A nanobody against a Patescibacteria DUF167 protein

The nanobody covers a patch of helix, a neighbouring strand and adjoining loops on its target, a DUF167 domain-containing protein from the Patescibacteria group. All structures here are computer models, and every effect on binding is predicted from them rather than measured.

Target sequence: MDVRVHVKAGARREIFRKVREDLFEISVREEAERNEANARVIELLAAYAGVPQKSVRIITGARSPKKRLRIVQ

Starting nanobody, numbered sequentially rather than by an antibody scheme: QVQLVESGGGLVQAGGSLRLSCAASGSIKSLISWGWYRQAPGKQRELVAAIFKSGLILYADSVKGRFTLSRDNAKNTVYLQMNSLKPEDTAVYYCNVASKGAYWGQGTQVTVSS

Predicted structure:
């Protein structure tokens, strides 16, 4: 399953909002270094989907606030 | 190693309430999330509610406003208060801790009769 995520890094609080089945808005506290924010986004999506973190991969947009991820269930 | 002990499941009439408890034995190191998933026969397991290390709580859309997740750190326990239960809430409810690994309870049956 592929999903789109709009990410705000360096936020004061975490937000996880499902806009629709394949679109999420996520704010993370991790700093602007995209690898740290990306790792947290993967953690949140994996927990949401009930899968291991290795089952969640960024397909496109690793350096962009607008990302596409694949969740293998 | 963490062991999870679930309690509070059972049979209840529609409109009723149940409170699930999940107590963890041992210390949870590097907690990512702690919460509840459910699986009805013939359906995929789905998130019900989970609390993250940050304090963020996620709920499934189908349970928002009816279910409340809370955590008691002193008792190393999470609770799921389920109000206004519906027949579609019938499922096996699993406690889950995500950390470096994943720990799952054995499941507790919740049955809501019409």
């Amino acid at each position: 399953m592929d999903v789109r995520v709009h990410v705000k890094a360096g936020a004061r609080r975490e937000i996880f909002r499902k806009v629709r089945e394949d679109l999420f808005e996520i704010s993370v506290r991790e700093e602007a270094e995209r690898n740290e924010a990306n790792a947290r986004v993967i953690e949140l999506l994996a927990a949401y989907a009930g899968v291991p973190q290795k089952s969640v991969r960024i397909i496109t947009g690793a350096r962009s606030p607008k990302k596409r991820l694949r969740i293998v269930q | 190693q963490v062991q999870l002990v679930e309690s509070g499941g059972g049979l209840v009439q529609a409109g009723g309430s149940l409170r699930l408890s999940c107590a963890a034995s041992g210390s949870i190191k590097s907690l990512i999330s702690w919460g509840w998933y459910r699986q009805a026969p013939g359906k995929q397991r789905e998130l019900v509610a989970a609390i993250f290390k940050s304090g963020l709580i996620l709920y499934a859309d189908s349970v928002k406003g009816r279910f409340t997740l809370s955590r008691d750190n002193a008792k190393n326990t999470v609770y799921l208060q389920m109000n206004s239960l519906k027949p579609e809430d019938t499922a096996v409810y699993y406690c889950n801790v995500a950390s470096k690994g994943a720990y799952w309870g054995q499941g507790t049956q919740v049955t809501v009769s019409s």

Each round alters the template, the best design so far, and its swaps always refer to nanobody residues.

Round 1 makes F52→Y + S54→L + L58→I in CDR2. F52 rests on the target's helical L44 and A47, S54 hydrogen-bonds to target E14, and L58 meets target F16. Incorporating these swaps is predicted to reduce affinity sharply. The variant has no reliable modelled placement, so the cause cannot be traced to any one swap.

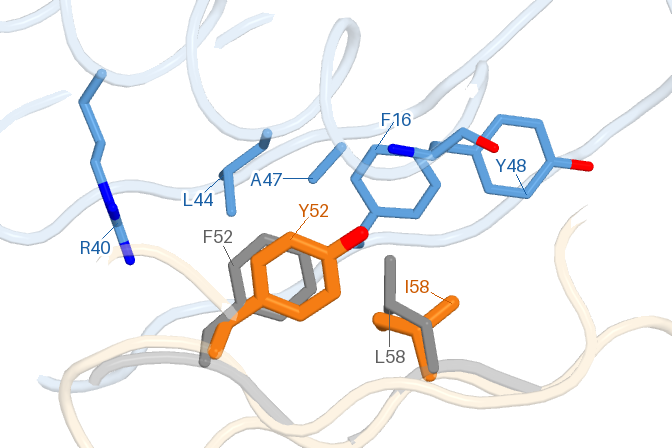
F52→Y + L58→I laid onto the template's pose, with old side chains gray, new ones orange, and target F16, L44, A47 and Y48 blue. Here and below, any dashes link polar atoms that lie close in one sampled model; a bond that most other predictions lack is treated as absent in the text.

Round 2 tries F52→W alone, at the same contact with target L44 and A47. Predicted affinity worsens greatly. Again no convincing pose emerges, which suggests that the larger indole does not fit against this helix.

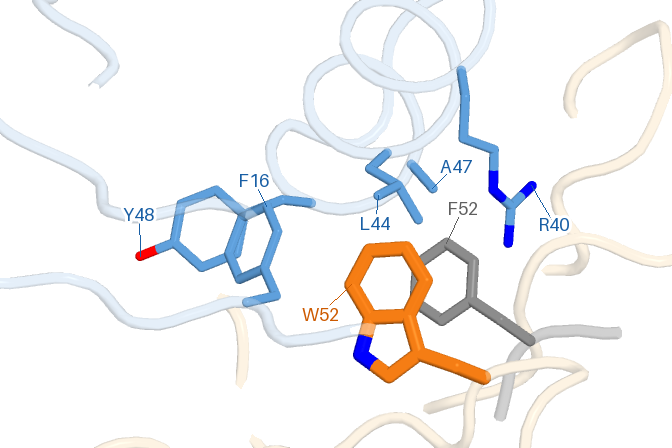
F52→W beside target R40, L44 and A47.

Round 3 makes L56→F in CDR2, where the leucine lies against target E14. The swap strengthens predicted binding greatly and enters the template. F56 keeps E14 and also reaches target L44, while binder F52 gains target R40 and binder S54 loses its hydrogen bond to E14. The broad ring probably bridges loop and helix, burying enough nonpolar surface to outweigh that loss.

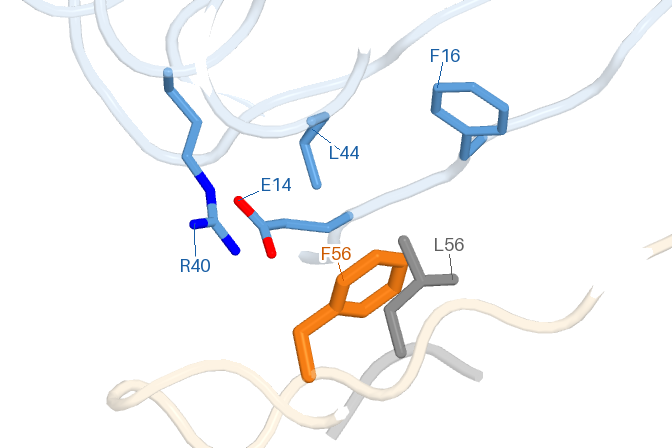
L56→F among target E14, F16, R40 and L44.

Round 4 looks at I32→K in CDR1, replacing a side chain that leans on target E43. The prediction is reduced binding. The lysine only grazes target E43 and Q53, although binder R45 gains a hydrogen bond to the backbone of target G50. Despite the opposite charges, packing seems to be lost with no salt bridge in return.

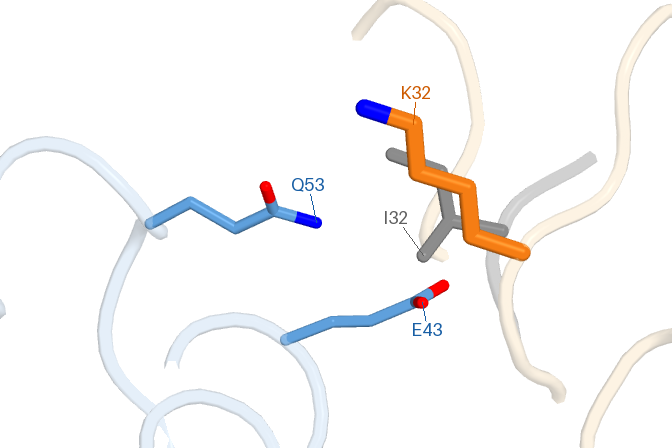
I32→K near target E43 and Q53.

Round 5 makes I32→N + F56→W, where I32 touches target E43 and F56 spans target E14 and L44. Introducing the pair lowers predicted affinity. N32 hydrogen-bonds to target Q53 and W56 keeps the old ring's partners, but the pose shifts. Binder S33 and N96 gain target A47 and G50 respectively, while binder L58 leaves target Y48. These mixed changes do not clearly explain the decline.

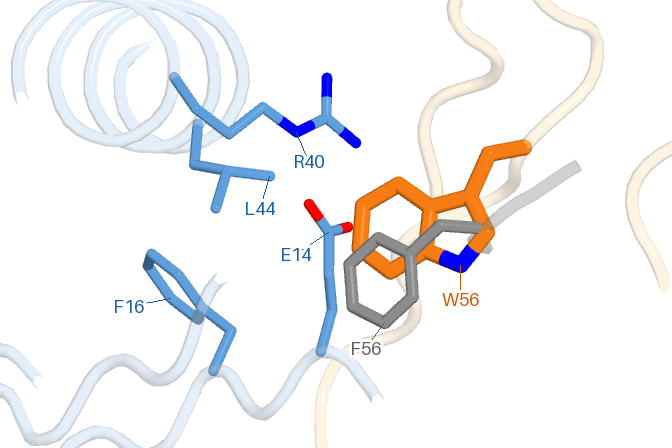
F56→W with target E14, F16, R40 and L44.

Round 6 tries A98→L in CDR3, where the alanine has no lasting contact with the target. The computed effect is about neutral, and the template keeps alanine. The leucine reaches target A47, but that contact apparently adds little.

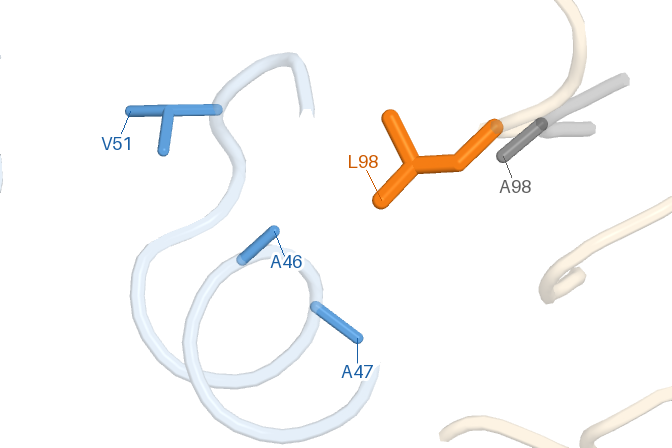
A98→L beside target A46, A47 and V51.

Round 7 combines I32→N + F56→M + L58→A. On the target, I32 meets E43, F56 covers E14 and L44, and L58 meets F16 and Y48. Incorporating all three is expected to cut affinity severely. No dependable pose results. Removing the ring and shortening residue 58 plausibly strips away too much hydrophobic surface.

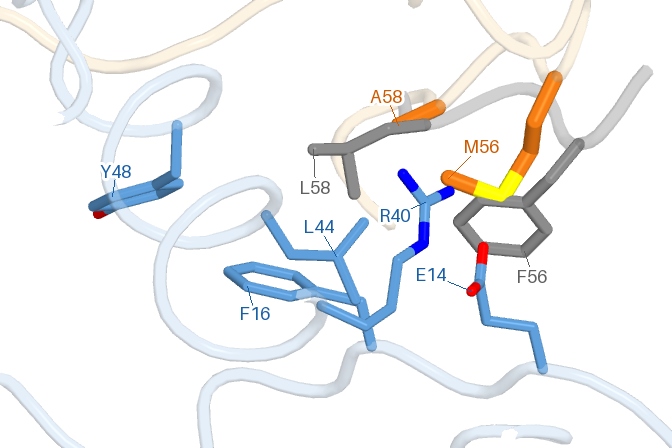
F56→M + L58→A with target E14, F16, L44 and Y48.

Round 8 makes F52→L + L58→I. F52 now lies along target R40, E43, L44 and A47, and L58 against target F16 and Y48. Predicted affinity improves greatly, and both swaps join the template. L52 keeps the helix contacts except R40, and I58 keeps F16. Binder S33 settles onto target A47, binder N96 hydrogen-bonds to the backbone of target G50, and binder I32 leaves target E43. A smaller residue at 52 may let the nanobody seat better, though neither swap is tested alone.

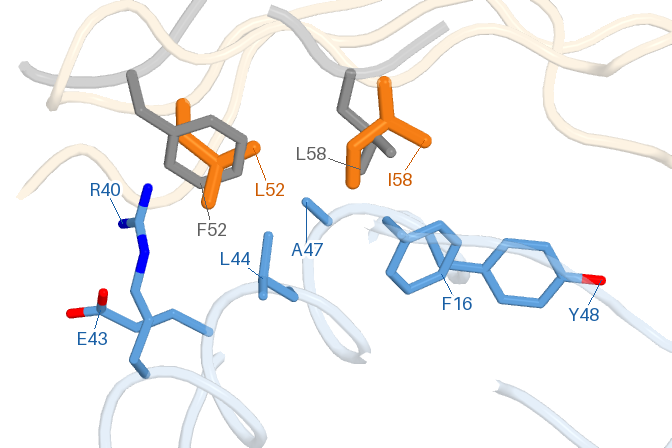
F52→L + L58→I against target F16, E43, L44, A47 and Y48.

Round 9 tries F56→H, changing the ring that spans target E14 and L44. The swap weakens modelled binding greatly. Histidine hydrogen-bonds to E14 but no longer covers L44. Binder L52 also loses L44, and binder S54 loses a hydrogen bond to target R40. A polar bond appears to be a poor substitute for nonpolar cover here.

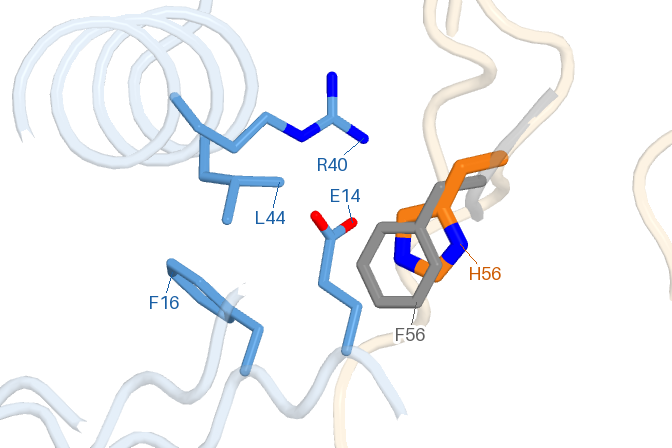
F56→H among target E14, F16, R40 and L44.

Round 10 looks at L52→R + A102→Y. L52 sits on target E43, L44 and A47, and A102 in CDR3 touches target P52. The prediction is much weaker binding. The model finds no settled pose. A long, charged side chain on the helix's nonpolar patch is a likely cause, but the tyrosine may contribute.

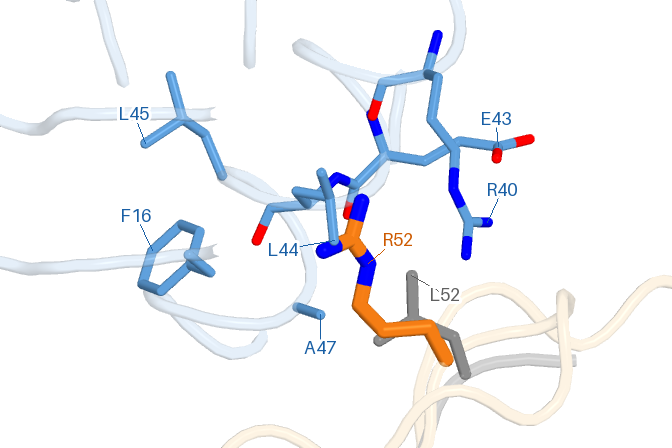
L52→R laid onto the template's pose, near target R40, E43, L44 and A47.

Round 11 makes L52→H + G101→Y, altering the same helix contact and a CDR3 glycine that skims target P52. Introducing them lowers predicted affinity steeply. H52 hydrogen-bonds to target R40 and keeps E43 but gives up L44 and A47. Y101 still only skims P52, and binder Y37 gains target A49. As in round 9, trading hydrophobic packing for a hydrogen bond seems costly.

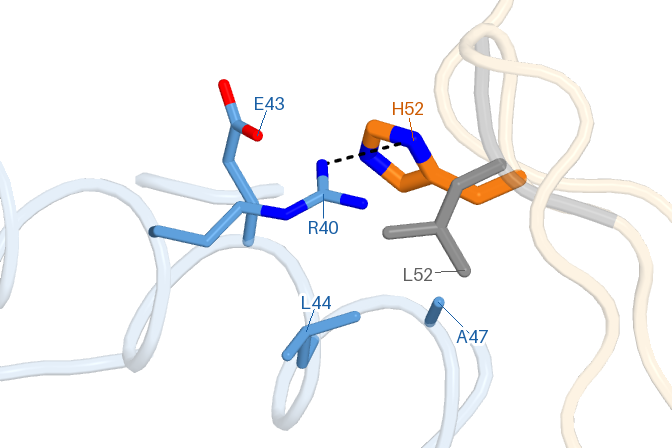
L52→H beside target R40, E43, L44 and A47.

Round 12 combines I32→L + F56→L + G101→N. On the target, I32 now rests on Q53, F56 covers E14 and L44, and G101 brushes P52. The computed effect is strongly unfavorable. L32 keeps Q53 and N101 only grazes target P52 and K54, while L56 loses L44 and binder L52 loses target E43. Round 3 makes the missing ring the likeliest cause.

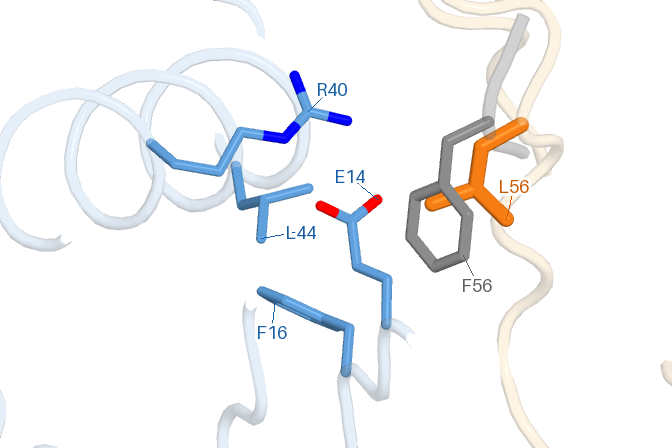
F56→L with target E14, F16, R40 and L44.

Round 13 makes I32→K + A98→L + S99→K. I32 contacts target Q53, and in CDR3, A98 now meets target V51 while S99 lightly touches target P52. Incorporating the three is predicted to boost affinity, and the variant becomes the template. L98 nestles against target A46, G50 and V51, and binder W104 takes over from binder N96 in packing against G50. K32 hardly reaches Q53, and K99 has no stable partner. The contacts point to the leucine, perhaps better placed since round 8, but it is neutral alone in round 6 and the gain can only be assigned to the set.

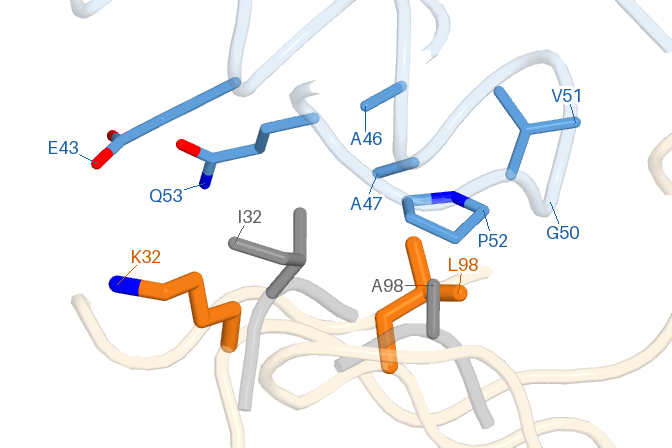
A98→L + I32→K with target A46, G50, V51 and Q53.

Round 14 tries S33→W + L52→F. S33 in CDR1 touches target A47, and L52 sits on target L44 and A47. Predicted affinity worsens greatly. W33 spreads over target A46, A47 and G50, F52 adds target E43, and binder F56 adds target I15, but binder L98 loses target G50 and V51. The extra bulk probably crowds L98 out of its place.

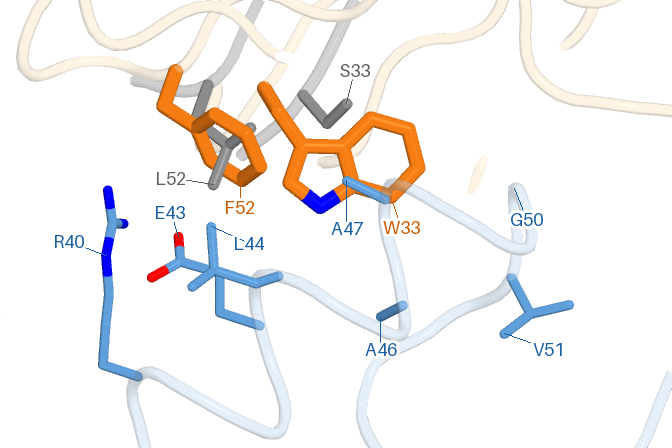
L52→F + S33→W along target E43, L44, A46, A47, G50 and V51.

Round 15 makes L52→H + F56→Y + I58→Q. On the target, L52 covers L44 and A47, F56 covers E14, F16 and L44, and I58 meets F16. The swaps weaken predicted binding drastically. No trustworthy pose remains, plausibly because each adds polarity to the hydrophobic face of CDR2.

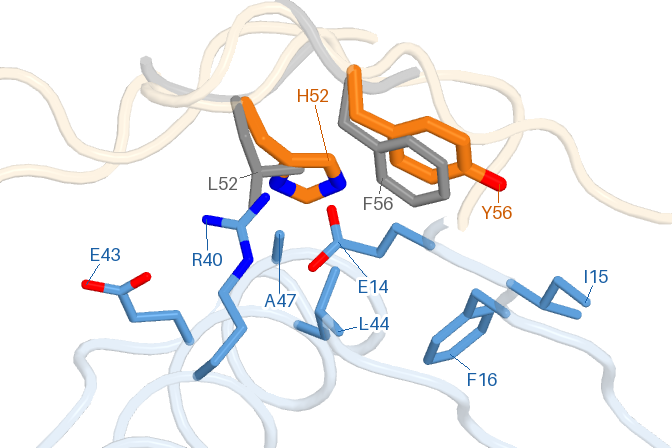
F56→Y + L52→H laid onto the template's pose, near target E14, F16, L44 and A47.

Round 16 looks at L52→V + L98→D + G101→L. On the target, L52 touches L44 and A47, L98 lies on A46, G50 and V51, and G101 grazes P52. The prediction is greatly reduced binding. V52 retains only L44, D98 disengages, and L101 stays marginal, although binder S54 regains its bond to target E14 and binder F56 reaches target I15. Valine is probably too short, and aspartate ill suited to a nonpolar site.

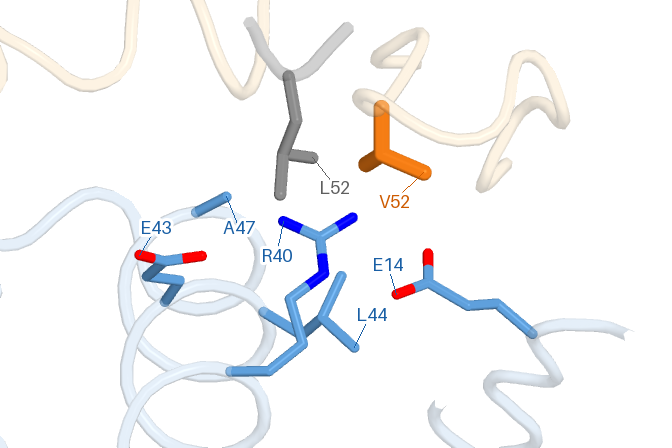
L52→V beside target R40, E43, L44 and A47.

The best design overall comes from round 13. It carries I32→K + F52→L + L56→F + L58→I + A98→L + S99→K and is predicted to bind far better than the starting nanobody.

Final sequence: QVQLVESGGGLVQAGGSLRLSCAASGSIKSLKSWGWYRQAPGKQRELVAAILKSGFIIYADSVKGRFTLSRDNAKNTVYLQMNSLKPEDTAVYYCNVLKKGAYWGQGTQVTVSS

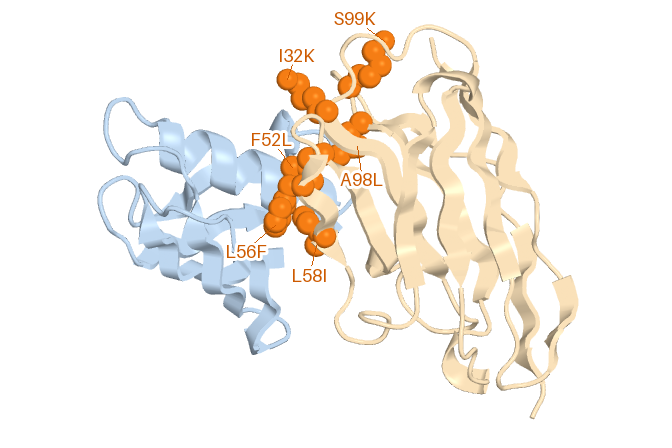
The whole final complex, with the target pale blue, the nanobody pale orange, and side chains that differ from the start as orange spheres.

The predictions favor closely fitted hydrophobic side chains over target F16, L44 and A47. CDR2 supplies them: leucine at 52 on the helix, phenylalanine at 56 across target E14, F16 and L44, and isoleucine at 58 on the strand. Only F56 shows its benefit in isolation. At the helix's end, the favored design places binder L98 on target A46, G50 and V51, with a small S33 leaving it room. Around this core, binder Y37 hydrogen-bonds to the backbone of target A47 and binder S54 to target R40, while binder L47, A102 and W104 meet target Y48, P52 and G50 respectively.

The models disfavor tryptophan at binder position 52 and histidine at 56. On the weaker evidence of combined swaps, they also argue against polar, charged or shortened side chains in the hydrophobic core and against bulk at 33. Binder positions 32, 99 and 101 stay at the rim, with no demonstrated benefit of their own.